A glutamate at the start of a helix, with more acidic side chains around it, marked this site on an antitoxin VbhA family protein from Actinomycetes. The binder was an antibody Fv, numbered sequentially along each chain.

Target sequence: MTGMQLEERWPDLFEGLDEGQRDRIIEACADNWHEGWEPNREDLAFLVMRVRGQITTQEYLHRILKRAGVDAVAAHV

Starting heavy (VH) and light (VL) chains: VH: QVQLQQSGAELVKPGASVKLSCKASGYNFTLYDMNWVRQRPEQGLEWIGWISPKDGETQYNEKFKGKATLTTDTSSSTAYMQLSRLTSEDSAVYFCARKGPGYGFAYWGQGTLVTVSA VL: DIVMTQSPATLSVTPGDRVSLSCRASQSIEMRLHWYQQKSHESPRLLIKYASTLESGIPSRFSGSGSGSDFTLSINSVEPEDVGVYYCQNYSRNGLTFGAGTKLELK

Co-folded model of the target and the binder:
């Protein structure tokens, strides 16, 4: 299992974020990484979009579940 | 290149106040909290608190409430810590530190020695 | 508040030794544990973040392990330049605490 080196691997995704925003991203990723999630750019990019307010939490969850192959209809409940 | 340059050593009398500075360069000062850490002679590291330059929000270690006051000046990219009502227990090296990528304090100032002498 | 307990307080070693330094949290901090090295008359240096992630530029002889409340910093072959004090740090949104440190010294 590789270490959680998010900003080192994808510094452009963190451009312009403040400390609170970075903390939210890192905490969410750490929880998932602890449970077996493998860090990747696309999932991180969606999380960054949510933290920036560019998509809603519901839209974020829809995109993440779609990537994992889970039926997106269930995510709207 | 991130650099934190701290002000020079201070020799002060008990009961006085001192204001220490930490000038930041090499990054957008407003996007990162500045942390302060105390190290008394032959002792370990003690976290004092942090300040957000963006909005002035602070959090203090309860031990240092009433002792330390954190401020910033964004126009000069400088963080300040005022220590009040100094006693010999306040004689220490004081560091400023900033979080690096991910977690952990990757960037440290060189430290400022404060000596409180009767 | 979370208390970080480091042991031993002092460890005397010979170059080439494999050493392990312990850090225990008073309650689970999952993997929110970071390690620092401080050499005499220097500022602390970040070694390991998030329990096991080696900071860029740190020699591979350093490693970290553990989760929950029990953590270990290991040096697989100590070098003379490793003399100093090693601190663990719990860092989370709600608090930040250092351990008291383990002093590593040459015999």
């Amino acid at each position: 299992m590789t270490g959680m080196q998010l900003e080192e691997r994808w510094p452009d995704l963190f451009e312009g974020l403040d400390e609170g925003q970075r903390d939210r991203i890192i905490e969410a990723c750490a929880d998932n990484w602890h449970e077996g999630w493998e860090p990747n750019r696309e999932d991180l990019a969606f999380l960054v979009m949510r933290v920036r307010g560019q998509i809603t939490t519901q839209e974020y969850l829809h995109r993440i579940l779609k990537r994992a192959g889970v039926d997106a209809v269930a995510a709207h409940v | 290149q991130v650099q934190l340059q701290q002000s020079g050593a201070e020799l002060v009398k008990p009961g006085a106040s001192v204001k220490l500075s930490c000038k930041a360069s090499g990054y957008n000062f407003t996007l990162y909290d500045m942390n302060w850490v105390r190290q008394r002679p032959e002792q370990g590291l003690e976290w004092i608190g942090w300040i957000s330059p963006k909005d002035g929000e602070t959090q203090y270690n309860e031990k240092f409430k009433g002792k330390a006051t954190l401020t910033t000046d964004t126009s000069s990219s400088t963080a300040y810590m005022q220590l009040s009502r100094l006693t010999s227990e306040d004689s220490a090296v004081y560091f400023c530190a900033r979080k690096g990528p991910g977690y952990g304090f990757a960037y440290w100032g060189q430290g400022t020695l404060v000596t409180v002498s009767a | 508040d979370i208390v970080m307990t480091q042991s031993p307080a002092t460890l005397s070693v010979t170059p080439g030794d494999r050493v392990s330094l312990s850090c225990r949290a008073s309650q689970s901090i999952e993997m929110r544990l970071h390690w620092y090295q401080q050499k005499s008359h220097e500022s602390p240096r970040l070694l390991i973040k998030y329990a096991s992630t080696l900071e860029s530029g740190i020699p591979s002889r350093f490693s970290g392990s553990g989760s929950g409340s029990d953590f270990t910093l290991s040096i697989n072959s100590v070098e003379p330049e490793d003399v100093g004090v090693y601190y663990c740090q719990n860092y989370s949104r709600n608090g930040l605490t250092f351990g008291a440190g383990t002093k590593l010294e040459l015999k």

That glutamate, target Glu19, lay against heavy Leu31, Asp33 and Lys99, while the light chain reached target Met4, Glu27 and Trp33. All structures were computer models, and every effect on binding was predicted from them rather than measured. Each variant was built on the incumbent, the best design so far, and compared with it.

Incorporating heavy D33N and Y103R was predicted to boost affinity. In CDR-H1, Asp33 had placed a negative charge beside target Glu19; asparagine kept the packing and backbone hydrogen bond without that charge. In CDR-H3, Tyr103 had hydrogen-bonded to target Glu27, whereas arginine formed salt bridges with Glu7, Glu19 and Asp23. Both mutations plausibly suited the acidic surface, and both were carried forward.

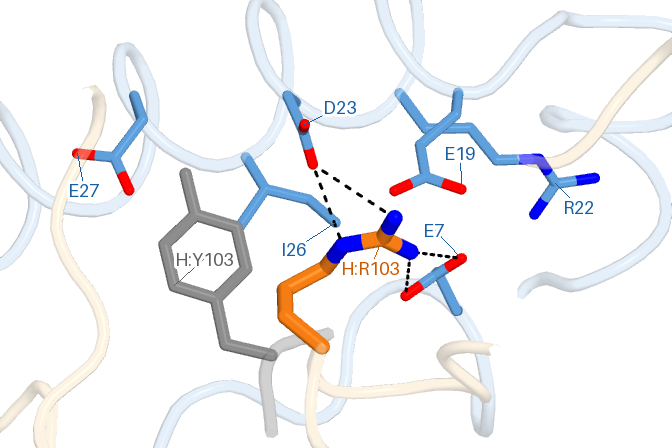
Heavy Y103R near target Glu7, Glu19, Asp23 and Glu27, with the old side chain gray, the new one orange and target residues blue. The close-ups each come from a single predicted structure, whose polar contacts are dashed; the description keeps to bonds found in a majority of the models.

With heavy P101A and light Y91S, predicted recognition of the target continued essentially unaltered. Heavy Ala101 rested on target Glu7 and Glu8 as proline had, and light Ser91 gave up only a glancing contact with Glu27. Neither original side chain seemed essential, and the incumbent stayed.

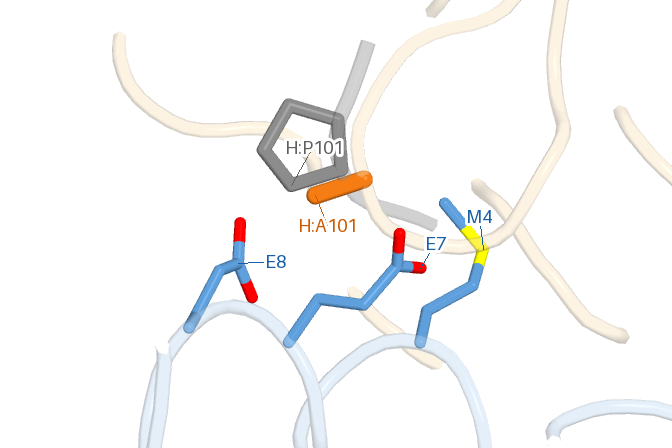
Heavy P101A beside target Met4, Glu7 and Glu8.

According to the structural model, heavy L31I with light Y50H and Y91I greatly decreased binding. Heavy Leu31 had lain against target Gly16 and Asp18, while both light tyrosines had only grazed the target. The variant could not be placed reliably, so contacts could not explain the drop.

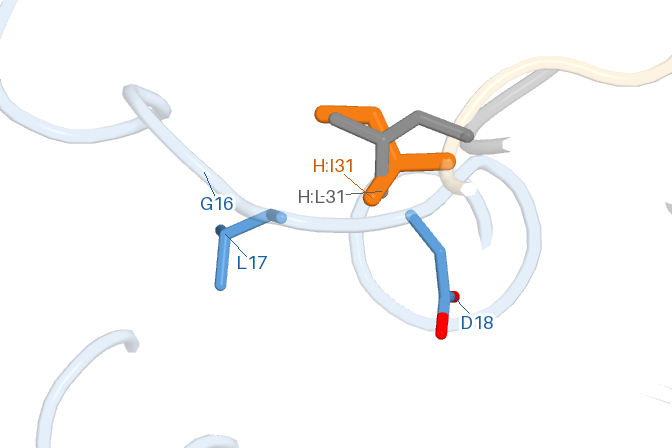
Heavy L31I at target Gly16, Leu17 and Asp18.

A variant with heavy Y32W, K99R and P101Y was predicted to associate more readily than the incumbent. Trp32 packed against target Arg22 as tyrosine had. Arg99 bridged target Glu7 and Asp23, where lysine had bridged Glu19 and Asp23, and Tyr101 extended its packing to Pro11. Heavy Arg103 meanwhile traded its salt bridge to Glu7 for one to Glu27. Broader aromatic surfaces and redistributed charge may both have helped, and this variant became the incumbent.

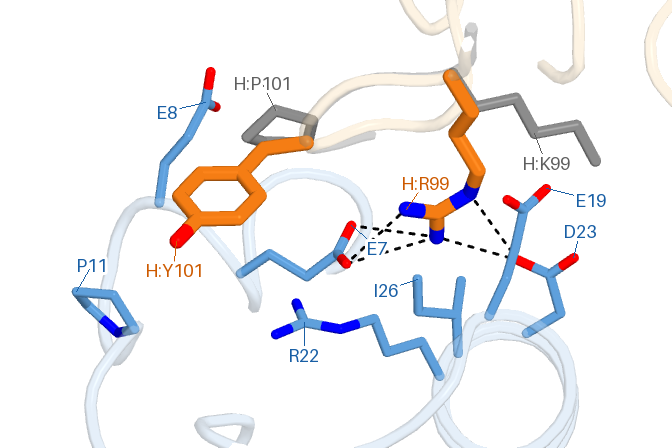
Heavy K99R and P101Y among target Glu7, Glu8, Pro11, Glu19 and Asp23.

Introducing heavy L31Y and R99M sharply reduced predicted affinity, and no trustworthy complex emerged. Methionine is long but uncharged, so it could not replace the salt bridges from Arg99 to target Glu7 and Asp23. That was a likely cost, though the bulkier ring at heavy position 31 may have contributed.

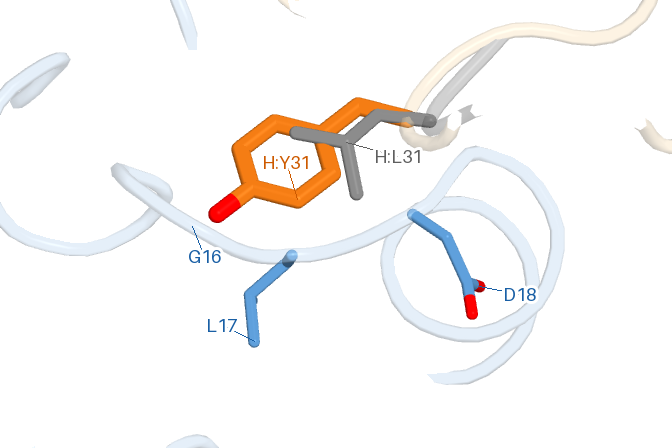
Heavy L31Y next to target Gly16, Leu17 and Asp18.

When heavy R99M and R103N were made together, modelled recognition deteriorated severely. These arginines had paired with target Glu7, Asp23 and Glu27. With both charges gone the binding arrangement became uncertain, suggesting that neither a hydrophobic nor a neutral polar side chain was enough in this pairing.

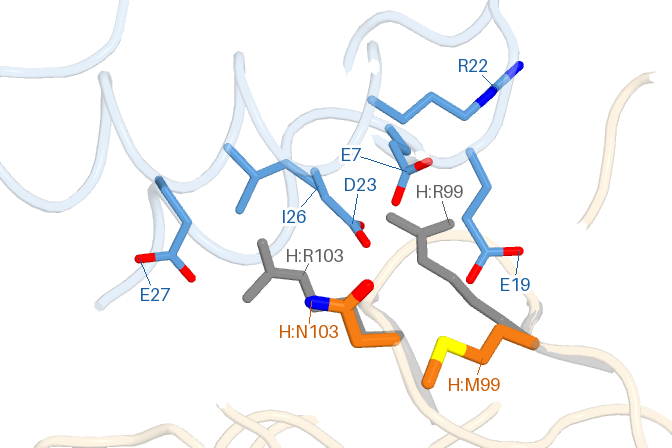
Heavy R103N and R99M, laid onto the incumbent's pose, near target Glu7, Asp23 and Glu27.

In the model, heavy L31G with light M31Q decreased binding. Glycine preserved the backbone hydrogen bond to target Glu19 but had no side chain to cover Gly16 and Asp18. Light Gln31, in CDR-L1, only brushed target Met1, against which methionine had packed. Lost packing on either chain could account for the decline.

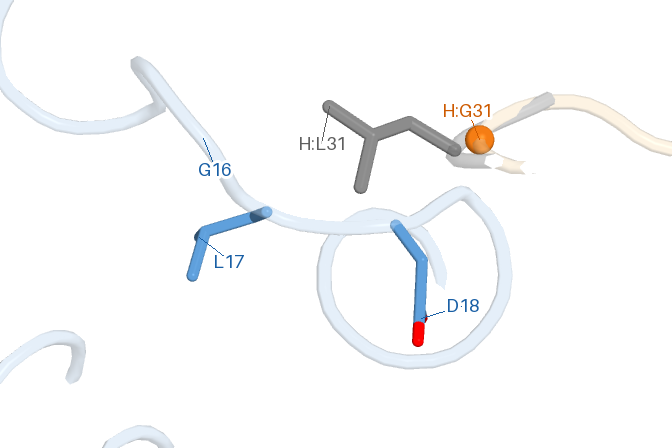
Heavy L31G opposite target Gly16, Leu17 and Asp18.

The heavy L31K and light Y91T variant was expected to associate less readily than the incumbent. Heavy Lys31 hydrogen-bonded to the backbone of target Gly16 but formed no salt bridge with Asp18. Light Thr91 lost the hydrogen bond that tyrosine made to Glu19 in this incumbent. Adding positive charge near an acid had not guaranteed an ion pair.

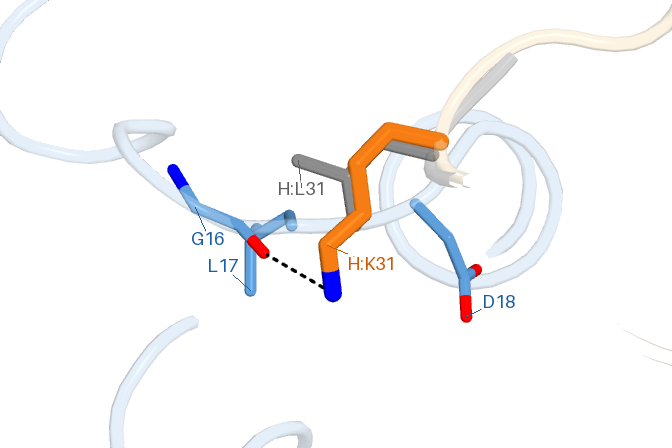
Heavy L31K alongside target Gly16, Leu17 and Asp18.

Incorporating heavy R103N and light T53D reduced computed affinity steeply, leaving no dependable pose. The first mutation removed the charge that paired with target Asp23 and Glu27. The second put an acid where light Thr53, in CDR-L2, had hydrogen-bonded to target Gln5. Both made the antibody more negative, probably a poor match for this surface.

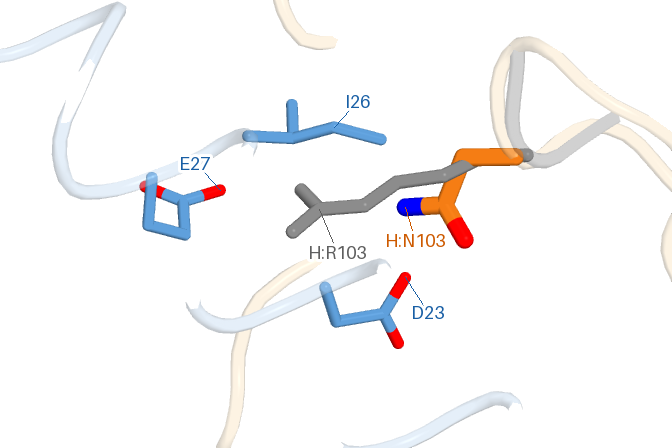
Heavy R103N, superimposed on the incumbent's pose, with target Asp23, Ile26 and Glu27.

Once heavy L31S, R99H and G102W were made, predicted recognition deteriorated markedly. Serine offered less packing surface than leucine, and histidine, mostly neutral, was an unlikely substitute for arginine's salt bridges. Tryptophan added bulk where the Gly102 backbone had hydrogen-bonded to target Glu7. The model settled on no convincing complex, so these explanations remained tentative.

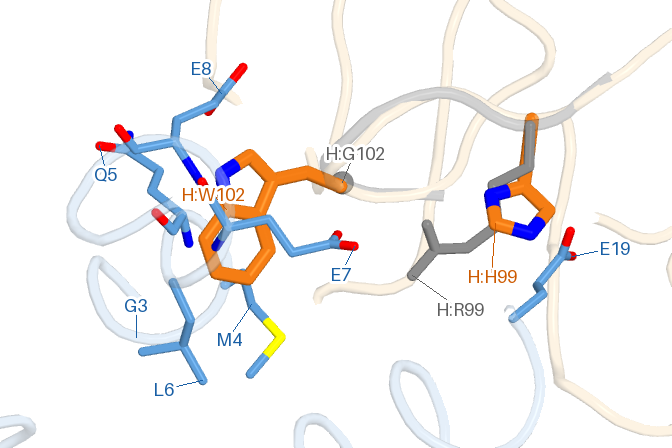
Heavy G102W and R99H, laid onto the incumbent's pose, near target Met4, Glu7, Glu8 and Glu19.

The structural model indicated that heavy Y101P and R103L with light E30G decreased binding drastically. The mutations removed the ring on target Pro11, the charge beside Asp23 and Glu27, and the side chain hydrogen-bonded to His34, respectively. Placement was again unreliable. Losing heavy Arg103 was a recurring suspect, although it was never tested alone.

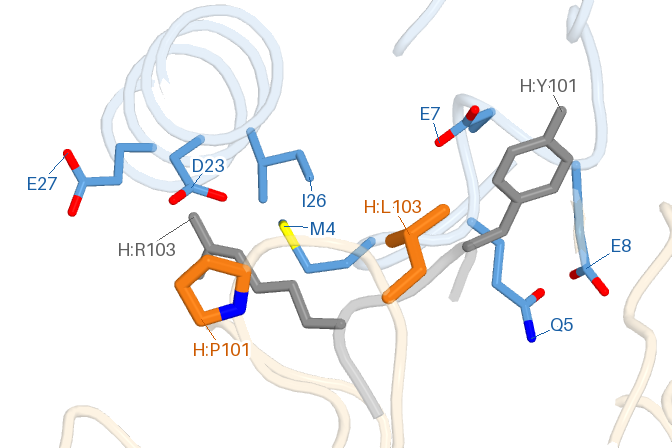
Heavy R103L and Y101P facing target Glu7, Glu8, Asp23, Ile26 and Glu27.

With light Y50W and Y91R, the antibody was predicted to associate more readily with the target. In CDR-L2, Tyr50 had packed against target Met4; the larger tryptophan also covered Ile26 and Ala30, a hydrophobic patch amid the acids. In CDR-L3, Arg91 replaced a hydrogen bond to target Glu19 with salt bridges to Glu19 and Asp23. Each side chain appeared to match its surroundings, and the pair passed into the new incumbent.

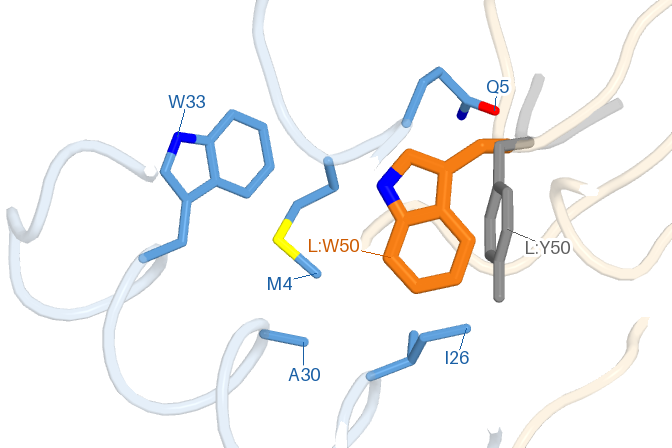
Light Y50W beside target Met4, Ile26, Ala30 and Trp33.

Combining heavy L31H with the light W50Y reversion reduced predicted affinity. Histidine kept the contacts leucine had made. Light Tyr50 gained a hydrogen bond to target Glu27 but no longer reached Ala30, and heavy Tyr101 slipped off Pro11. The new polar contact apparently did not repay the lost packing.

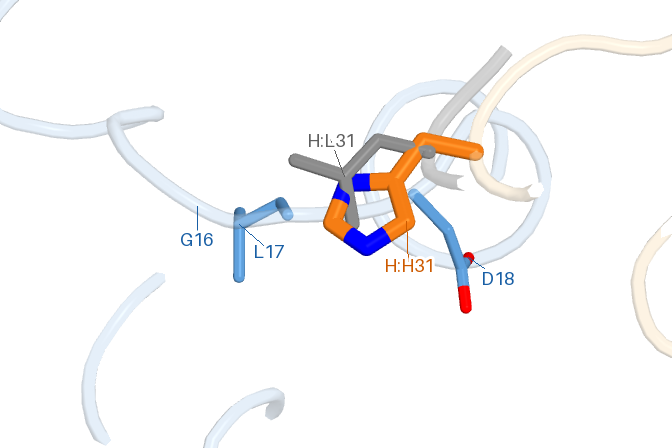
Heavy L31H near target Gly16, Leu17 and Asp18.

With heavy L31Y and G100A and light R93P in place, modelled recognition deteriorated. Heavy Tyr31 touched target Gly16 but lost Asp18, while Ala100, like glycine, scarcely met Glu7. Light Arg93 had been forming salt bridges with target Glu27 and Asp31, and proline merely rested against Glu27. Losing those ion pairs offered a likely explanation.

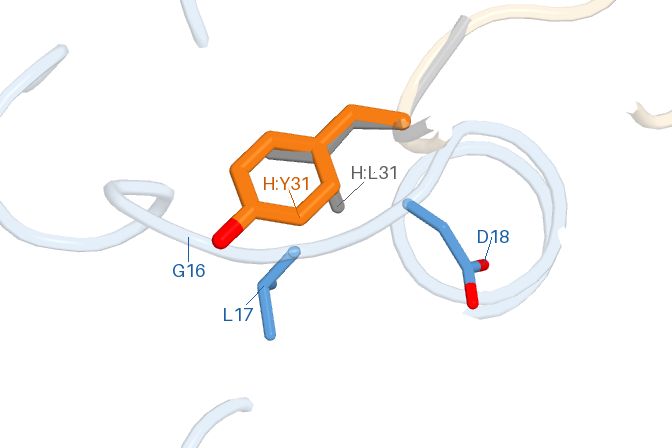
Heavy L31Y against target Gly16, Leu17 and Asp18.

According to the model, heavy L31P and G100F greatly decreased binding. Pro31 kept the backbone hydrogen bond to target Glu19 but lost Gly16, and Phe100 only skimmed Glu7 despite its size. These modest contact changes did not explain so large a fall; strain in the antibody loops was one possibility.

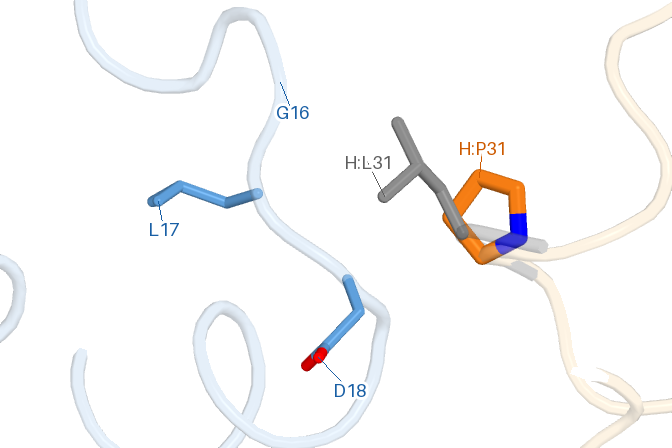
Heavy L31P by target Gly16, Leu17 and Asp18.

The heavy W32N and G102K variant was expected to associate far less readily than the incumbent. Asn32 exchanged aromatic packing on target Arg22 for a hydrogen bond. Lys102 lost the backbone bond to target Glu7 and reached Met4 and Gln5 without finding an acidic partner. Light Thr53 also lost hold of Gln5, hinting that the added side chain disturbed its neighbors.

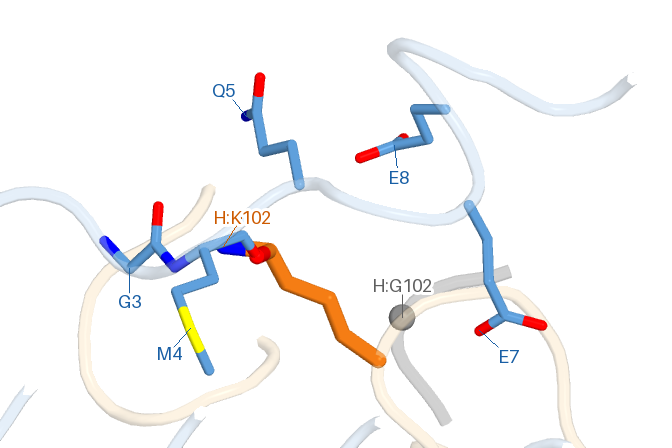
Heavy G102K among target Met4, Gln5, Glu7 and Glu8.

Incorporating heavy Y101L and light R91G was predicted to reduce affinity. Heavy Leu101 still lay on target Glu7 and Glu8 but fell short of Pro11. Light Gly91 gave up the salt bridges to Glu19 and Asp23, and heavy Arg99 lost its bridge to Glu7. Packing and charge pairing both shrank, and either could have mattered.

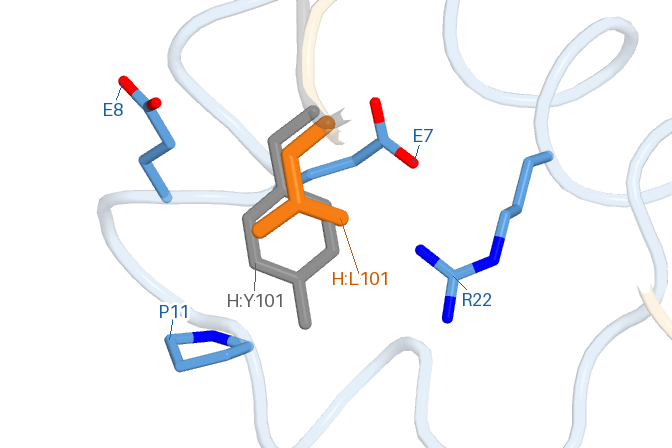
Heavy Y101L near target Glu7, Glu8, Pro11 and Arg22.

The best design overall carried heavy Y32W, D33N, K99R, P101Y and Y103R with light Y50W and Y91R. It was predicted to bind far better than the starting antibody, through a confidently modelled interface.

Final sequences: VH: QVQLQQSGAELVKPGASVKLSCKASGYNFTLWNMNWVRQRPEQGLEWIGWISPKDGETQYNEKFKGKATLTTDTSSSTAYMQLSRLTSEDSAVYFCARRGYGRGFAYWGQGTLVTVSA VL: DIVMTQSPATLSVTPGDRVSLSCRASQSIEMRLHWYQQKSHESPRLLIKWASTLESGIPSRFSGSGSGSDFTLSINSVEPEDVGVYYCQNRSRNGLTFGAGTKLELK

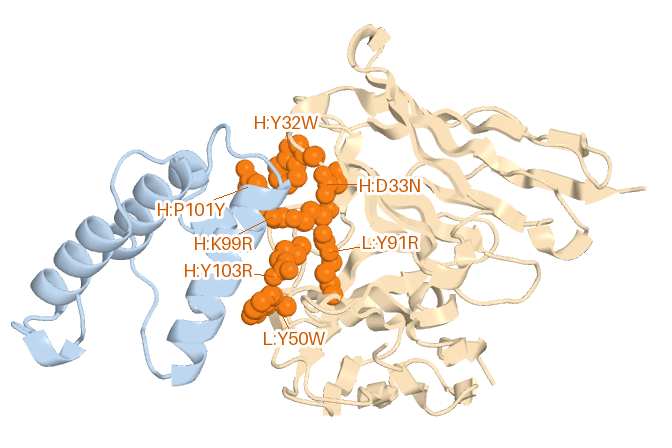
The whole final complex, with the target pale blue, the antibody pale orange and side chains that differ from the start as orange spheres.

The predictions favored, above all, positive charge placed where it could pair with the target's acids. Heavy Arg99 and Arg103 and light Arg91 and Arg93 together engaged target Glu7, Glu19, Asp23, Glu27 and Asp31, supported by light Arg32 at Glu27, light Lys49 at Glu8 and heavy Lys54 at Asp18. Beside Glu19, they favored neutral heavy Asn33 over aspartate.

Around that charged center, the preferred side chains were large aromatics: heavy Trp32 on target Arg22, heavy Tyr101 reaching Pro11, and light Trp50 over Met4, Ile26 and Ala30. Heavy Leu31 against the target's Gly16 to Asp18 loop, light Thr53 at Gln5, and heavy Gly100 and Gly102 were best left alone. Because mutations always came in groups, these preferences were inferences from combinations. The predictions argued against neutralizing the arginines, adding acids, inserting lysines with no acidic partner, enlarging the CDR-H3 glycines, or trading broad packing for a lone hydrogen bond.